# Mutating a minibinder against a Rhizobiaceae minor tail protein

A methionine projects from a helix of the target, a minor tail protein from Rhizobiaceae, and meets side chains from both helices of a 63-residue minibinder. Every structure here is computed, and every verdict on binding comes from a prediction of the interface rather than a measurement.

Target sequence, possibly one domain of the protein: MSTETKPFAWYWYDATGCLFITGDDRKPDVPAGAKPLYTSPPPEAHVSGDGSLKIALEMTGCQNEENLIDMANVGNSLMERIDSLVSMPGPYHRWSPADDPAEIVFDLVNDLDELREANAKMKAALEPFAKFRSPGQVGTYEDRIRQHFSPENFASARDALATTEGSAGAD

Starting binder: SDPEEREELRRALRYGFNGMVVYKWFREYARLSAAGREEEIEEARRRFEESIRRFDEWLERNI

Predicted structure:
Amino acid sequence: MSTETKPFAWYWYDATGCLFITGDDRKPDVPAGAKPLYTSPPPEAHVSGDGSLKIALEMTGCQNEENLIDMANVGNSLMERIDSLVSMPGPYHRWSPADDPAEIVFDLVNDLDELREANAKMKAALEPFAKFRSPGQVGTYEDRIRQHFSPENFASARDALATTEGSAGAD
Amino acid sequence: SDPEEREELRRALRYGFNGMVVYKWFREYARLSAAGREEEIEEARRRFEESIRRFDEWLERNI
Repeated sequence: MSTETKPFAWYWYDATGCLFITGDDRKPDVPAGAKPLYTSPPPEAHVSGDGSLKIALEMTGCQNEENLIDMANVGNSLMERIDSLVSMPGPYHRWSPADDPAEIVFDLVNDLDELREANAKMKAALEPFAKFRSPGQVGTYEDRIRQHFSPENFASARDALATTEGSAGAD
Repeated sequence: SDPEEREELRRALRYGFNGMVVYKWFREYARLSAAGREEEIEEARRRFEESIRRFDEWLERNI
């Protein structure tokens, strides 16, 4: 593979300002004004990418371009995986490819926090039942249950299940 | 959990998140530069730097 002479991709903007990127040397519908992108700028072409690379090194604390490019490739892979997840049916259909990756991550964190709260509520509702002991006793089993539990215990369990279903069943 | 495992998790999460930000930065920089909108490049830089800081802060609080 000849990497020193071929661009990684070609990019251009349409009349509305939307960015388009296309692959390497395949024959795409690329307009005449499309500009090349390189994975590693040639030495004399550092001017075109110097500001972007320098800023990215400062943002991340990376020591060199090789580490930075590796980090960006990992980031691209993670965005592809997130994109795959949000394409699945279910509660994750609220993101779009245009969303800032930070917002996607924080939305996931908020969803996790909501699930943790629902789980804690469910655990609290189940705890009286898990602590129930039925020592060898006189009397019916129904009498023992009625003596140890209240209608509120059962209502709390139903409420916890309803909360969990609402959290997981988003439109 | 093991303090060493938690620190490794922080590093891995930071690396992946920073990677997503840098990937997005390269695309945004190319877009703004091609359009001649260089004043907006500095604003974009600040926005992405803030995303990194917000995530670092979250990691320290939660991981």

All mutations are in the binder, and each mutant is made from and compared with the working design, the best so far.

1. What do F17Y and K24D do, given that Phe17 rests on target Ala102 and Val105, and Lys24 on target Pro101? Result: Predicted affinity is lower, and the starting design stays. The mutant cannot be placed reliably, but a hydroxyl may suit the nonpolar patch poorly, or aspartate may be repelled by this acidic stretch of the target.

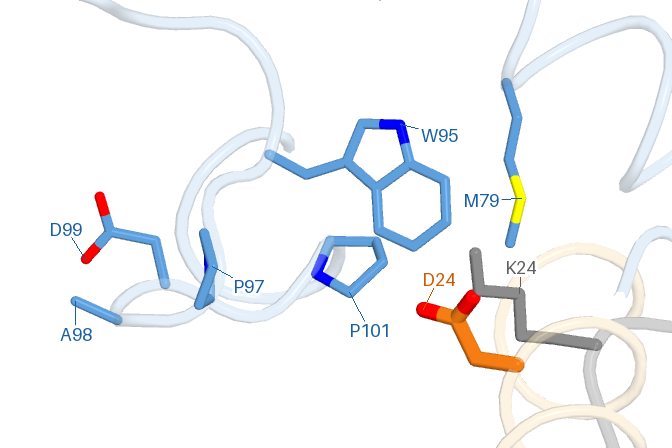
K24D near target Met79, Asp99 and Pro101, with the old side chain gray, the new one orange and target residues blue. In every panel, a dashed line is a polar contact in that particular model; the text counts only contacts that most of the models share.

2. Binder Lys24 touches target Pro101, Phe55 touches target Val105, and Arg47 has no steady partner. How does the mutant K24P, R47Q, F55L fare? Result: It underperforms badly in silico, with no dependable binding geometry. Proline probably disrupts the binder's first helix, though the other mutations may contribute.

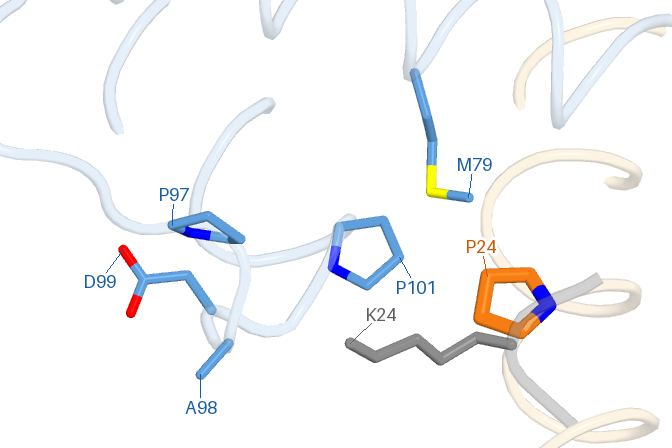
K24P overlaid on the earlier pose, near target Met79, Asp99 and Pro101.

3. Binder Trp25 hydrogen-bonds to target Ser52 and lies against Ile55 and Met59. What if W25I is combined with K24L, beside target Pro101, and R47N, outside the interface? Result: The modelled interaction gets much weaker, and the pose is uncertain. Isoleucine lacks the indole's broad face and hydrogen-bond donor, a plausible cause that this mutant does not isolate.

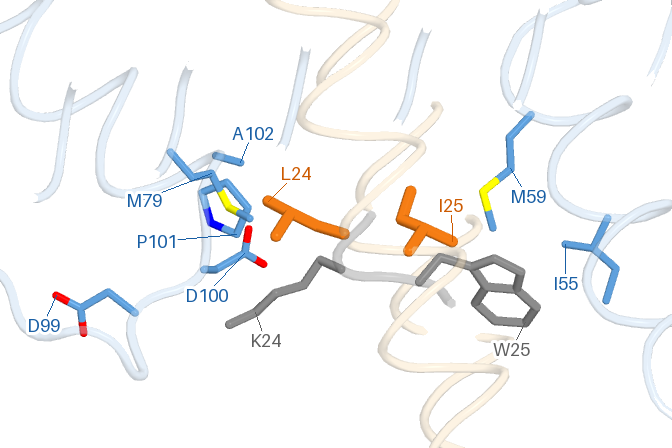
W25I and K24L overlaid on the earlier pose, near target Ile55, Met59 and Pro101.

4. What follows from E7A and F48D, when Glu7 makes no lasting contact and Phe48 leans on target Met59? Result: Predicted affinity is higher, and this becomes the working design. Ala7 stays clear of the target, Asp48 still touches Met59, and binder Tyr23 gains contact with target Leu19. The contacts do not readily explain the gain, especially as Asp48 sits near the like charge of target Asp100.

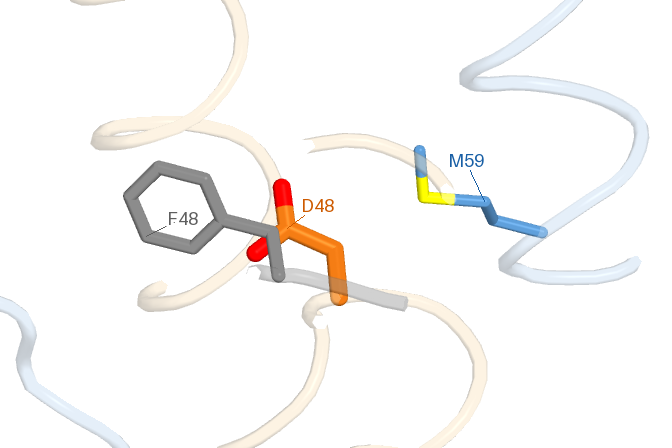
F48D beside target Met59.

5. Binder Arg27 lies against target Leu19. What does R27E do? Result: It is predicted to be very harmful, and no trustworthy pose emerges. The leucine contact alone does not account for this; the reversed charge may be repelled by nearby target Asp99.

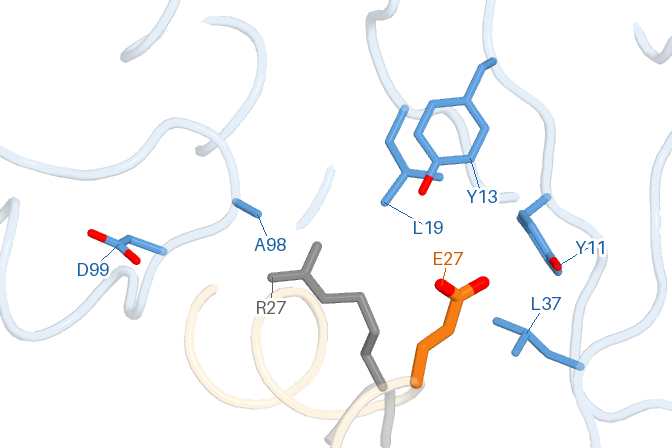
R27E overlaid on the earlier pose, near target Tyr13, Leu19 and Asp99.

6. Binder Gly19 grazes target Met71, Ala72 and Gly75, Trp25 bonds to target Ser52, and Ser51 skims target Ala102 and Phe106. What comes of G19V, W25M and S51I? Result: Predicted affinity is far lower. With the pose unresolved, crowding at position 19 and loss of the indole are both reasonable suspects.

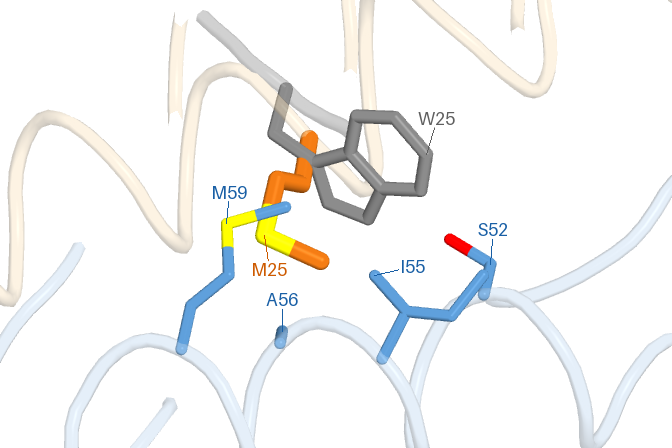
W25M overlaid on the earlier pose, near target Ser52, Ile55, Ala56 and Met59.

7. What about G19Y alone, at the glycine facing target Met71, Ala72 and Gly75? Result: The modelled interaction becomes far weaker, with no settled placement. The binder and target helices probably approach too closely here to admit a ring.

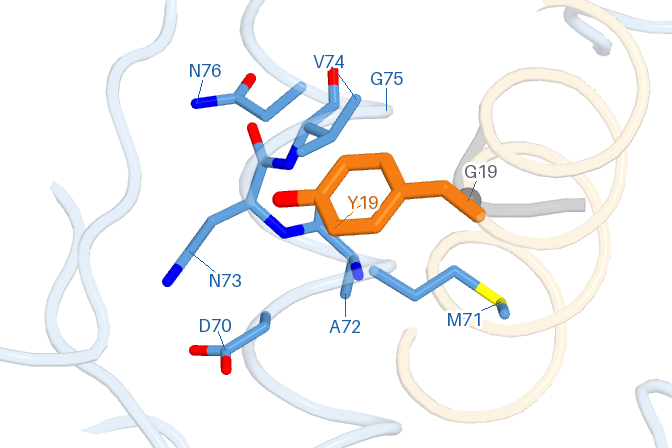
G19Y overlaid on the earlier pose, near target Met71, Ala72 and Gly75.

8. Binder Tyr23 hydrogen-bonds to target Asn76 and touches Leu19, Ile21 and Met79. How does Y23V compare? Result: It outperforms the working design in silico and is carried forward. Val23 nestles against target Ala72, Asn76 and Met79, while binder Lys24 leaves target Pro101. A compact nonpolar group seems to fit this helix face well enough to outweigh the lost hydrogen bond.

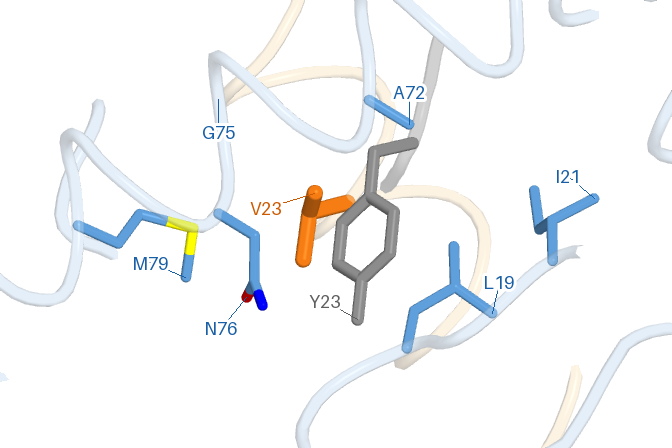
Y23V among target Ala72, Asn76 and Met79.

9. Binder Tyr15 covers target Asp70, Met71 and Val74 and hydrogen-bonds to the Met71 backbone. What is the effect of Y15W? Result: Predicted affinity is about the same, so tyrosine stays. Trp15 covers the same residues and reaches target Asn67 but loses the hydrogen bond, perhaps an even trade.

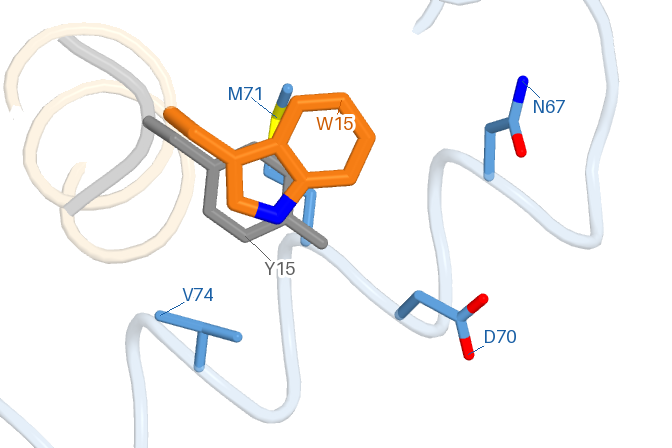
Y15W beside target Asn67, Asp70, Met71 and Val74.

10. What happens when G19A adds a methyl group where glycine brushes target Met71, Ala72 and Gly75? Result: The mutant underperforms in silico. Ala19 meets target Met71 and Val74, and binder Val22 and Val23 gain contacts, but binder Met20, Arg27 and Trp58 lose target Gly75, Tyr13 and Leu112, respectively. Even a methyl appears to disturb how the helices sit together.

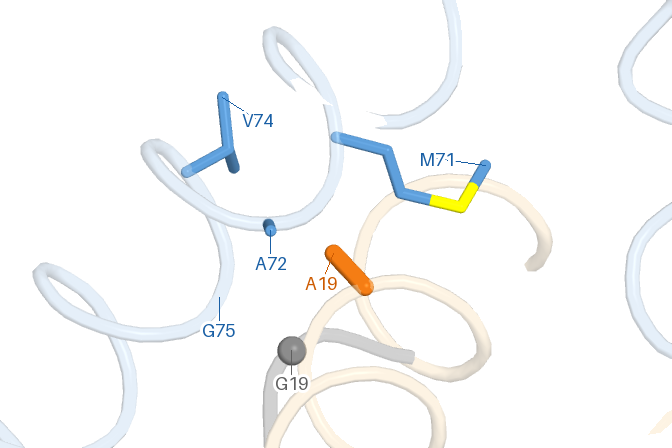
G19A facing target Met71, Ala72, Val74 and Gly75.

11. Binder Tyr29 touches target Ser48 and Ser52, bonding to the Ser48 backbone, while Arg54 rests on target Phe106. What do Y29L and R54Y do? Result: The pair is predicted to be very harmful. The binder shifts, neither new residue holds a contact, and binder Arg45 loses its salt bridge to target Glu58. Either original residue may help to set the orientation.

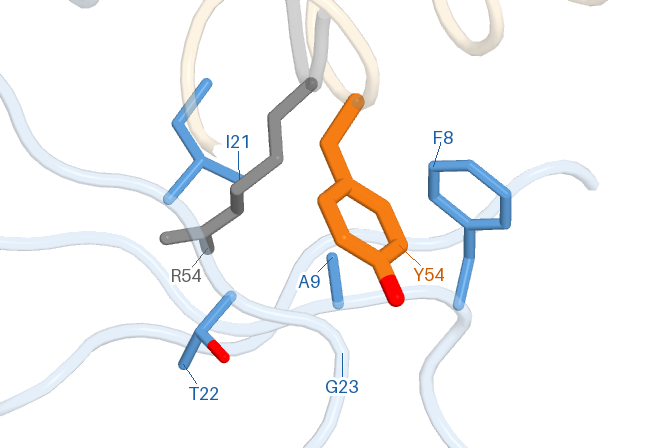
R54Y, with the old binder overlaid on the new pose, near target Phe8, Ile21 and Thr22.

12. Binder Gly16 lightly meets target Val74, Gly75 and Leu78, Lys24 now pairs with target Asp100, and Trp25 spans target Ser52, Ile55, Ala56 and Met59. How do G16V, K24R and W25L fare together? Result: The modelled interaction gets weaker. Val16 touches Leu78 and Arg24 keeps the salt bridge, but Leu25 reaches only Ala56, and binder Arg45 parts from target Glu58. Losing the indole is a likely cost, though not separately tested.

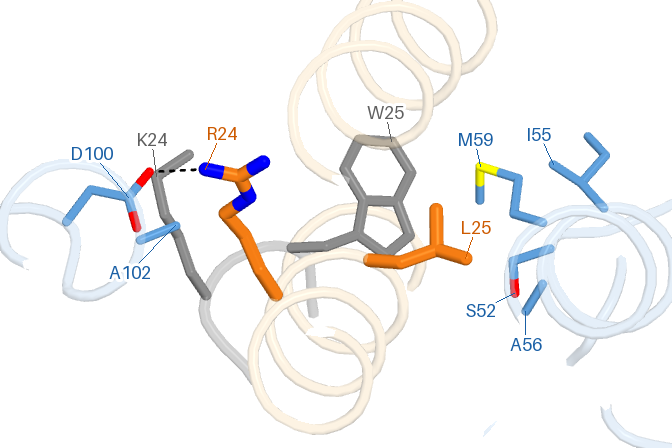
W25L and K24R near target Ser52, Ala56, Met59 and Asp100.

13. What follows from Y15D and E49P, where Tyr15 lies over target Asp70, Met71 and Val74, and Glu49 touches target Met59? Result: Predicted affinity is much lower, and the binder has no reliable position. Aspartate probably faces repulsion from Asp70, and proline may kink the binder's second helix.

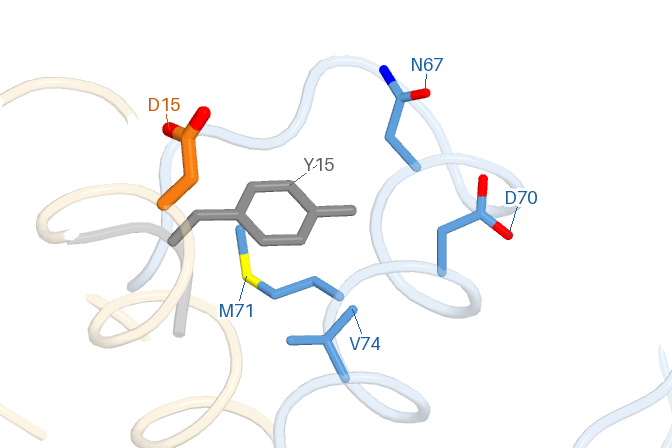
Y15D overlaid on the earlier pose, near target Asp70, Met71 and Val74.

14. Binder Arg45 touches target Ile55 and forms a salt bridge with Glu58. What does R45E do? Result: This mutant greatly underperforms in silico. Its pose is doubtful, but turning an attractive charge pair into a repulsive one is the likely explanation.

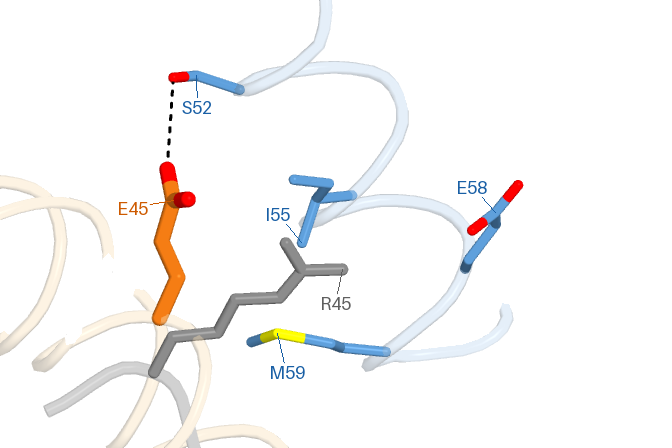
R45E near target Ile55, Glu58 and Met59.

15. Binder Lys24 pairs with target Asp100, and Ser33 just reaches target Ser48. Binder Phe26 contacts target Leu19, Ser52, Leu53, Ala56 and Leu68, and its backbone bonds to target Tyr13. What comes of K24R, F26L and S33E? Result: The modelled interaction gets stronger, and all three are kept. Arg24 bridges target Asp100 and Glu103, Glu33 hydrogen-bonds to Ser48, and Leu26 retains only Ser52. Binder Tyr15 gains hydrogen bonds to target Asn67 and Asp70, and Ser51 settles on target Phe106. The new polar contacts may outweigh the lost packing, but no single mutation can be credited.

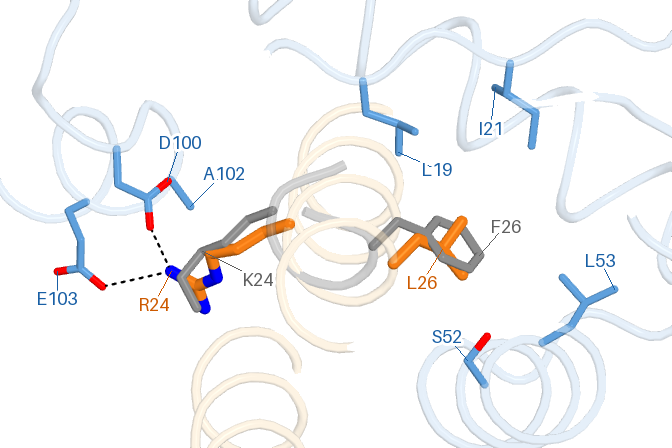
F26L and K24R near target Leu19, Ser52, Asp100 and Glu103.

16. Binder Gly16 skirts target Val74, Gly75 and Leu78, and Leu26 touches target Ser52. How do G16V and L26P compare? Result: Together they are predicted to be severely harmful, leaving no credible pose. Proline likely breaks the first helix, although valine may add crowding.

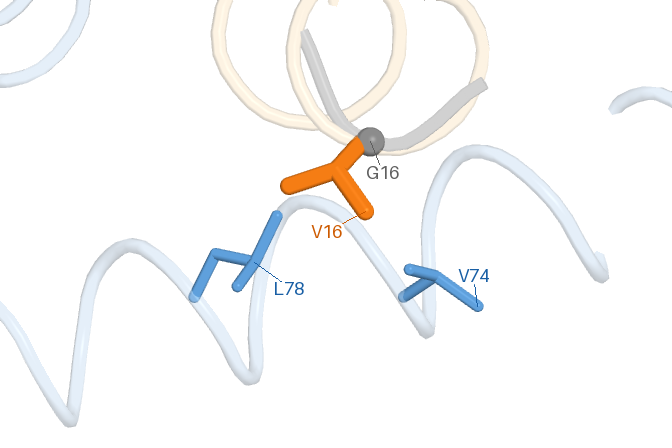
G16V overlaid on the earlier pose, near target Val74 and Leu78.

The best design is mutant 15, which carries E7A, Y23V, K24R, F26L, S33E and F48D and has far higher predicted affinity than the start.

Final binder: SDPEERAELRRALRYGFNGMVVVRWLREYARLEAAGREEEIEEARRRDEESIRRFDEWLERNI

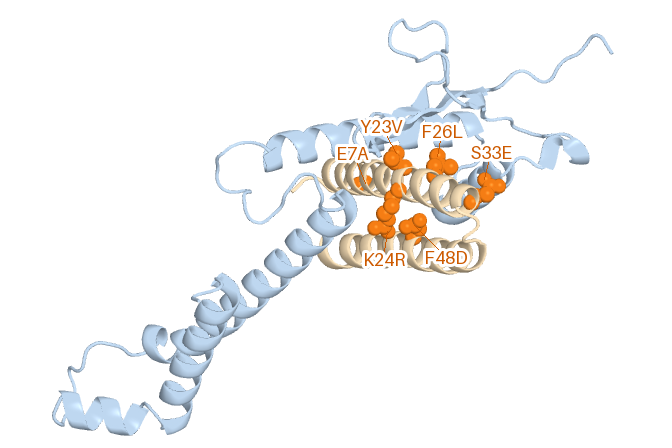
The final complex, with the target pale blue, the binder pale orange and side chains that differ from the start as orange spheres.

The predictions favor a closely fitting nonpolar core. On the binder's first helix, Gly19 leaves room for the target helix, compact Val23 meets target Ala72 and Met79, and an aromatic residue at position 15 covers target Met71 and Val74. Binder Trp25 lies between target Ser52 and Met59 and seems worth keeping, although it is never mutated alone. Binder Phe17, Phe55 and Trp58 cover the target surface around Val105 and Val109.

Around that core, the predictions favor complementary polar groups: Arg45 opposite target Glu58, arginine at position 27, and, as part of a combination, Arg24 beside target Asp100 and Glu103 with Glu33 at target Ser48. Binder positions 26 and 48 need not be aromatic. The models argue against enlarging Gly19, against glutamate at 27 or 45 and, from combined mutations only, against aspartate at 15 or 24, replacing Tyr29 and Arg54 together, and proline within either helix.